Designing a minibinder against a DUF1540 domain-containing protein

The binder covers a surface of loops on its target, a DUF1540 domain-containing protein. Small and nonpolar side chains make up much of this patch, with aromatic, polar and charged ones among them.

Target sequence: MQLPMITKCAVDACAYNREKACHAPAITVGDTGAMVAHCDTFHVAPMKGGNPAETGRVGACKVSDCSHNENLTCHAQGITVGFQSNGVDCLTYKARR

Starting binder, 80 residues: MEELLKELGLSEADVYKIAAWAEEYIIKEKGFEYLVGKVDPNDEELLDAIFEYIKEKDPKYKDKKLIKKLLRAIIKEFLQ

The two are predicted to dock like this:
């Protein structure tokens, strides 16, 4: 199973966003705390970053209660990122039962 | 890079995890403009600092010499 791609990101303000896609080589999720699937890689800058030719993957996720998380690694087929109540979040987060 | 991963007992997943944390550290310490430019894979002081940050995030990455070797490869492939 390959690492999940970021298939869509609605956050146009991010320096890595190009045409609703994330071009960071890899992102991290959840470094701000438990139960918050915040995209830690979100960054506003006056210039664009990342590789314009390729979209990125999830490198690490600390959201241990997400059903897709195993050993700090995401096993979803892909994720989407967008705005939620606390900022820029992974929208694919799903609490395990 | 594949042979290096075998030597370290690591997988492609470790590459992306380390790359993400390396980028995060570089932005924090040097700024986003520096990261967008040409990151020097031979800046030993920077590599030392990134290694310490990565080890703090996940202690399984504790072999400084081997992790720095991987960091140089990551910088060359992803941040050049």
């Amino acid at each position: 199973m390959q690492l999940p791609m970021i298939t869509k990101c609605a956050v146009d303000a991010c320096a890595y966003n190009r045409e609703k896609a994330c071009h960071a080589p890899a992102i991290t999720v959840g470094d701000t705390g438990a139960m918050v699937a915040h995209c830690d890689t979100f960054h506003v800058a006056p210039m664009k970053g990342g590789n314009p030719a390729e979209t990125g993957r999830v490198g690490a996720c600390k959201v241990s209660d997400c059903s897709h998380n195993e050993n700090l690694t995401c096993h979803a087929q892909g994720i989407t990122v967008g705005f939620q109540s606390n900022g820029v979040d992974c929208l694919t987060y799903k609490a395990r039962r | 890079m594949e042979e290096l991963l075998k030597e370290l007992g690591l997988s492609e997943a470790d590459v992306y995890k380390i790359a993400a944390w390396a980028e995060e550290y570089i932005i924090k310490e040097k700024g986003f403009e520096y990261l967008v430019g040409k990151v020097d894979p031979n800046d030993e002081e920077l590599l030392d600092a990134i290694f310490e940050y990565i080890k703090e995030k996940d202690p399984k990455y504790k072999d400084k010499k081997l992790i720095k070797k991987l960091l140089r490869a990551i910088i060359k492939e992803f941040l050049q």

The structures and binding effects described here are all predicted by a model, and none is an experimental result. Each variant is made from the template, the best design so far, and compared with it. Target residues are always labelled as such; all others belong to the binder.

The first variant has asparagine in place of Glu33 and phenylalanine in place of Leu35, both in helix 3. Glu33 rests against target Met47, and Leu35 grazes target Tyr16. Predicted affinity holds steady, so the template stays. The new residues keep those contacts, and added contacts from helix 2 to target Asn71 and Leu72 bring no net benefit.

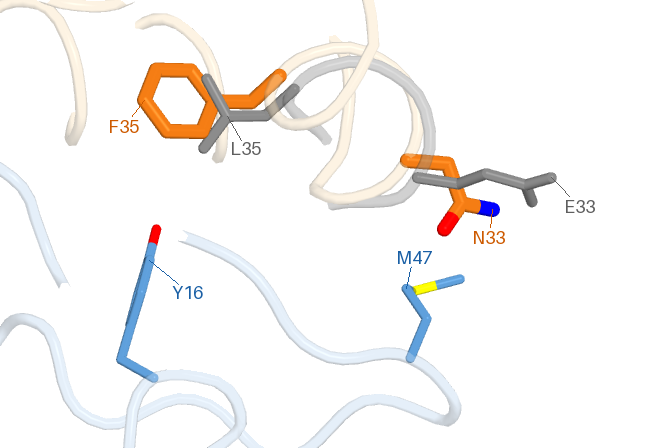
Asparagine in place of Glu33 and phenylalanine in place of Leu35, with old side chains gray, new ones orange, and target Tyr16 and Met47 blue. Throughout, dashed lines are the polar contacts of just the one model drawn; the discussion ignores those that don't recur across predictions.

Next come phenylalanine in place of Tyr16 and glycine in place of Ile27, in helix 2. Tyr16 lies against target Leu3, Ala26 and Arg57, while Ile27 brushes target Tyr16 and His43. Predicted affinity falls sharply, and the binder can no longer be placed reliably. Glycine may destabilize the helix, though this variant cannot separate the two swaps.

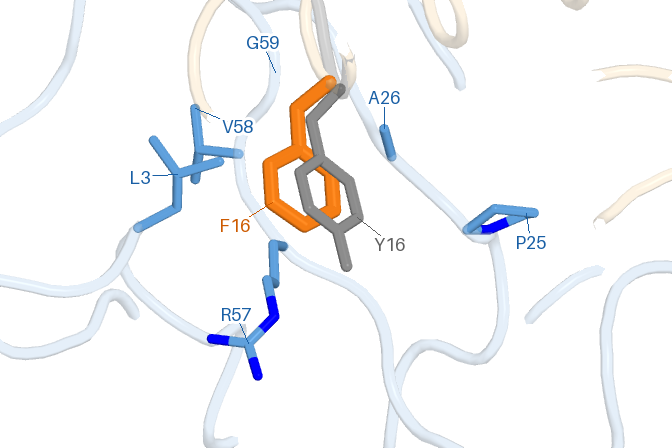
Phenylalanine in place of Tyr16, overlaid on the template's pose near target Leu3, Ala26 and Arg57.

Lysine in place of Arg72 alters a helix 5 residue with no lasting target contact. There is little change in predicted affinity. Lysine keeps the positive charge and likewise stays off the target.

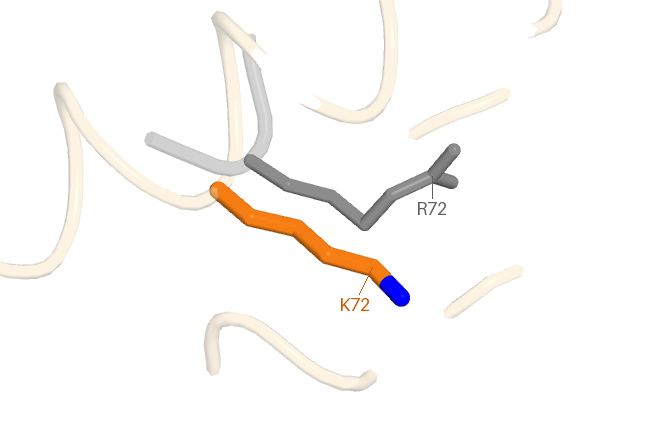
Lysine in place of Arg72, with no target residue close enough to draw.

Glu23, in helix 2, leans on target Pro25. With leucine in its place, predicted affinity is about the same. Leucine meets the same proline ring, so a nonpolar side chain alone seems to add little here.

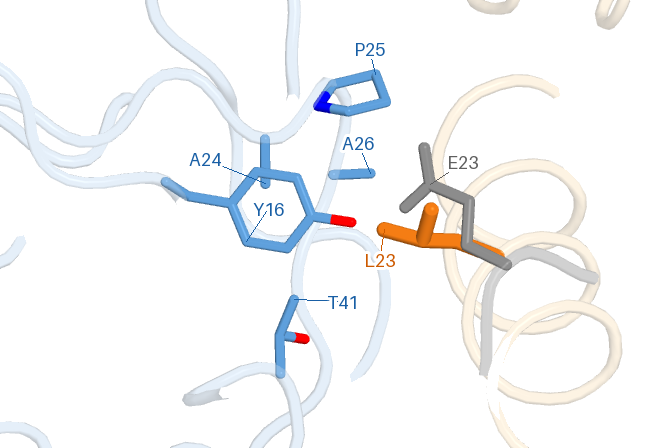
Leucine in place of Glu23, near target Pro25 and Ala26.

Asparagine in place of Asp63 removes a charge from a loop residue that has no steady partner on the target. Predicted affinity stays level. Asparagine finds no partner either, which probably explains the result.

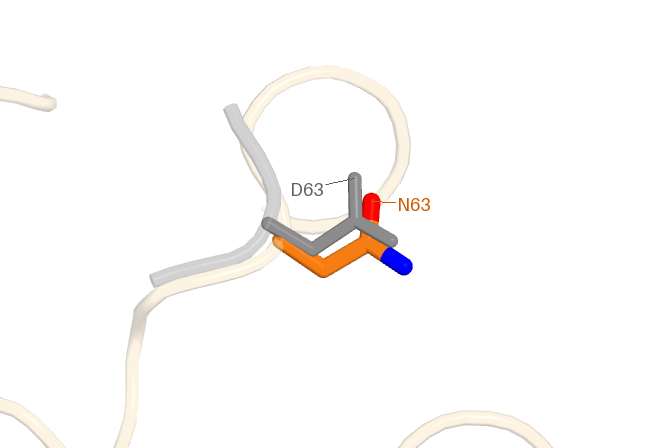
Asparagine in place of Asp63, with no target residue in range.

Another variant pairs valine in place of Lys17 with tryptophan in place of Phe32. Lys17 touches target Gly59 and Ala60, while Phe32, in helix 3, nestles among target Ala15, Tyr16, His43, Ala45, Met47, Lys48 and Gly49. The pair leaves predicted affinity much as it was and is not kept. Valine retains lysine's contacts. Tryptophan hydrogen-bonds to the backbone of target Met47 but loses target Lys48, and Trp21 leaves target Ala60, so gains and losses may cancel.

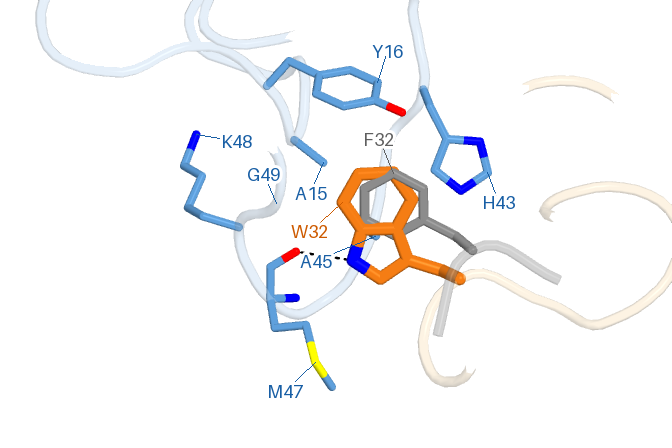
Tryptophan in place of Phe32, among target Tyr16, His43 and Met47.

Leucine in place of Ala19 enlarges a helix 2 residue that makes no steady target contact. Predicted affinity rises, and this variant becomes the template. Leu19 reaches target Pro25 and Ala26, probably burying nonpolar surface that alanine is too short to cover. Nearby, Lys17 hydrogen-bonds to the backbone of target Asn71, Ala20 meets target Gly59 and Trp21 meets target Leu72, while Tyr16 loses target Ala26.

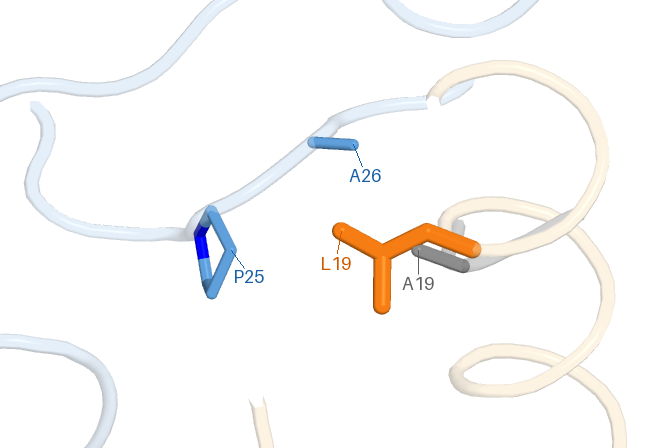
Leucine in place of Ala19, beside target Pro25 and Ala26.

Phenylalanine in place of Tyr16 now comes alone. The tyrosine touches target Leu3 and Arg57, hydrogen-bonding to the latter. Predicted affinity hardly moves. Phenylalanine keeps both neighbours and adds target Ala26, suggesting that the hydroxyl is dispensable and that Gly27 is the likelier cause of the earlier fall.

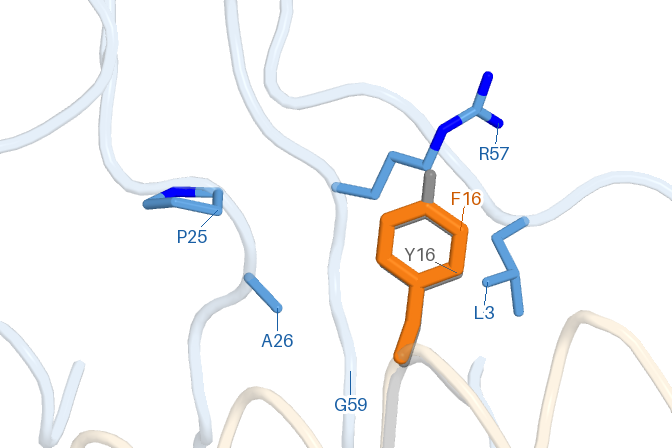
Phenylalanine in place of Tyr16, near target Leu3, Ala26 and Arg57.

Isoleucine in place of Glu23 revisits the contact with target Pro25. Predicted affinity is essentially unchanged, and the template keeps glutamate. Like leucine before it, isoleucine touches the proline without apparent advantage.

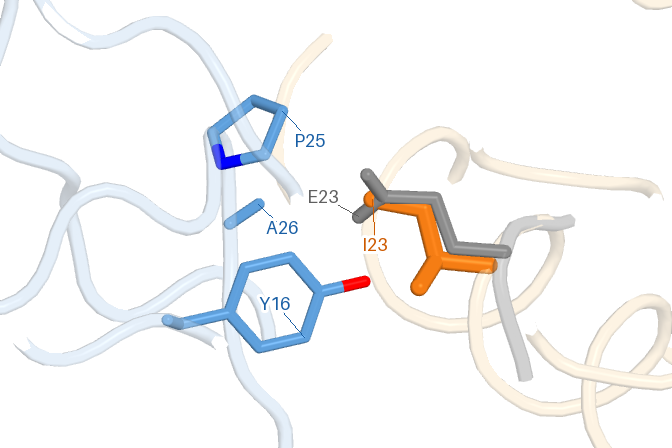
Isoleucine in place of Glu23, near target Tyr16, Pro25 and Ala26.

The following variant combines isoleucine in place of Glu23 with glutamine in place of Lys57. Glu23 rests on target Pro25; Lys57, in helix 4, forms a salt bridge with target Asp31 but also sits near target Lys62. Predicted affinity rises, and both swaps enter the template. Ile23 keeps the proline contact, and Gln57 only skims target Lys62 and Leu72. Lys17 trades target Ala60 for a hydrogen bond to target Thr73, and Glu24 is no longer close to target Asp31. Since Ile23 alone is neutral, glutamine seems to matter, by itself or with isoleucine, perhaps because easing like-charge repulsion outweighs the lost salt bridge.

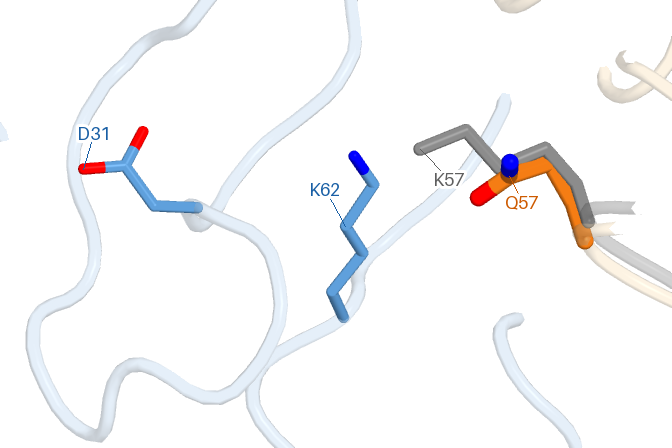
Glutamine in place of Lys57, near target Asp31 and Lys62.

Tyr53, also in helix 4, makes glancing contact with target Lys62. Tryptophan in its place leaves predicted affinity flat. The larger ring has no steady contact, so its extra surface apparently goes unused.

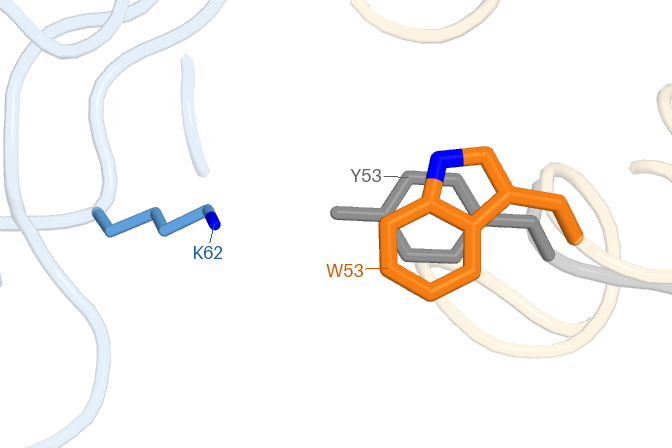
Tryptophan in place of Tyr53, with target Lys62.

Tyrosine in place of Leu19 changes the residue covering target Pro25 and Ala26. Predicted affinity falls, so leucine stays. Tyrosine touches the same pair, but despite some new contacts elsewhere, Ala20 loses target Gly59 and Ile23 loses target Pro25. The bulky ring may push its neighbours out of position.

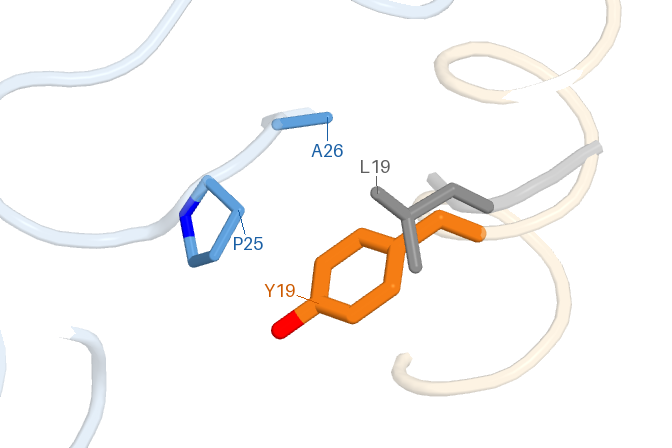
Tyrosine in place of Leu19, beside target Pro25 and Ala26.

Isoleucine in place of Tyr34 alters a helix 3 position without lasting target contact. Here predicted affinity rises, and the swap is carried forward. Ile34 also stays off the target, so direct contact cannot explain the gain. Helix 2 may settle differently: Ala20 now meets target Ile27, Glu24 meets target Thr28, and the binder's Ile27 meets target His43. Meanwhile Ala13 loses target Leu3, and Glu33 loses target Met47.

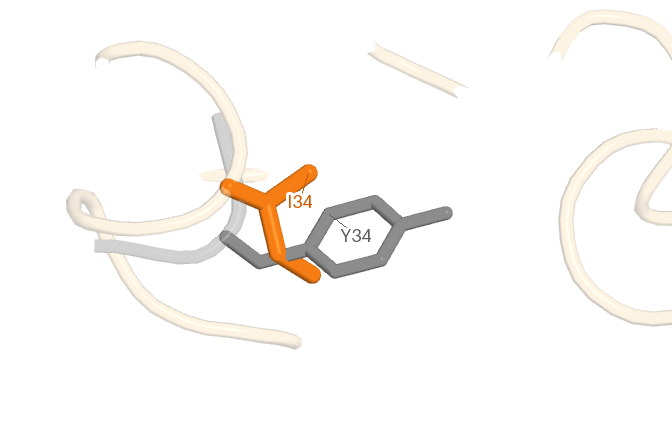
Isoleucine in place of Tyr34, with no target residue near enough to show.

Phenylalanine in place of Tyr53 removes the hydroxyl from the ring that grazes target Lys62. No real shift in predicted affinity follows. The light contact disappears, suggesting that it contributes little in this template.

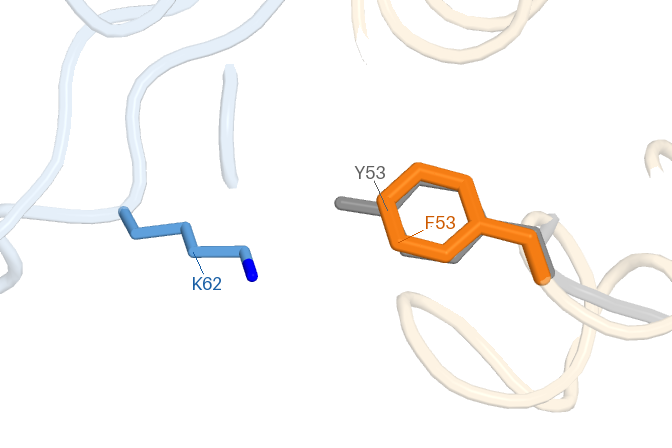
Phenylalanine in place of Tyr53, with target Lys62.

Trp21, in helix 2, lies against target Ala60 and Leu72. With phenylalanine in its place, predicted affinity rises, giving a new template. Phe21 touches target Thr28 and Ala60, while Ala13 regains target Leu3 and Lys17 regains target Gly59. The smaller ring may seat the helix more snugly, even though Lys28 loses a salt bridge with target Asp40 and approaches the like-charged target Lys62.

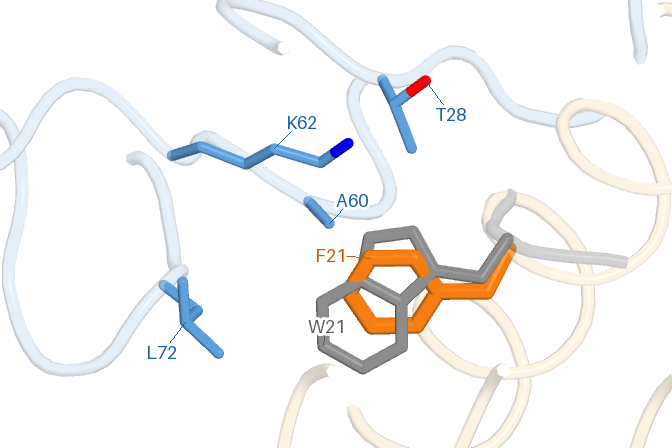
Phenylalanine in place of Trp21, near target Thr28, Ala60 and Leu72.

Proline in place of Phe21 replaces the ring resting on target Thr28 and Ala60. Predicted affinity falls steeply, and no dependable binding arrangement emerges. Proline lacks the backbone hydrogen-bond donor that a helix needs, so it probably distorts helix 2 as well as removing the aromatic contact.

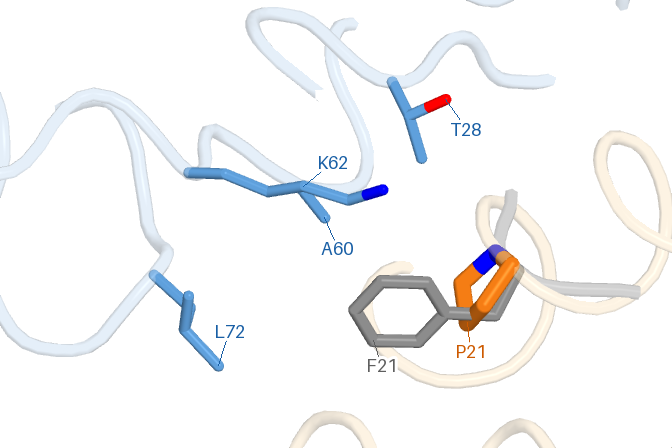
Proline in place of Phe21, overlaid on the template's pose near target Thr28 and Ala60.

Phenylalanine in place of Tyr16 returns on this template, where the tyrosine touches target Leu3 and Arg57. Predicted affinity remains about level, and tyrosine stays. Both contacts survive, again suggesting that the ring suffices.

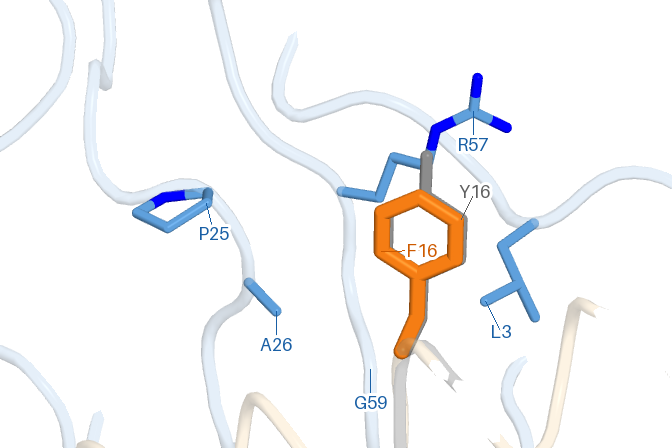
Phenylalanine in place of Tyr16, beside target Leu3 and Arg57.

The best design overall carries leucine in place of Ala19, phenylalanine in place of Trp21, isoleucine in place of both Glu23 and Tyr34, and glutamine in place of Lys57. Its predicted affinity is far above the starting binder's, and its interface is modelled with confidence.

Final sequence: MEELLKELGLSEADVYKILAFAIEYIIKEKGFEILVGKVDPNDEELLDAIFEYIKEQDPKYKDKKLIKKLLRAIIKEFLQ

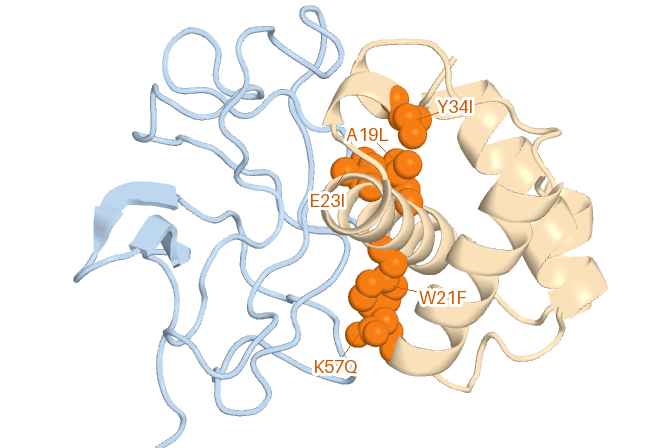
The final complex, with the target pale blue, the binder pale orange and the changed side chains as orange spheres.

Against this target, the predictions favor an intact helix 2 that lays well-sized nonpolar side chains on the loops. Over target Pro25 and Ala26, position 19 does better with leucine than with alanine or tyrosine. Beside target Thr28 and Ala60, position 21 does better with phenylalanine than with tryptophan. Position 16 accepts tyrosine or phenylalanine, and position 23 accepts glutamate, leucine or isoleucine. The small Ala20, the hydrogen-bonding Lys17 and an aromatic ring at position 32 supply much of the remaining contact.

Around that core, the predictions favor neutral glutamine at position 57 near target Lys62, tested only alongside Ile23, and isoleucine at position 34, which appears to act indirectly. They argue against tyrosine's bulk at position 19 and against helix breakers in helix 2: proline at position 21 and, probably, glycine at position 27.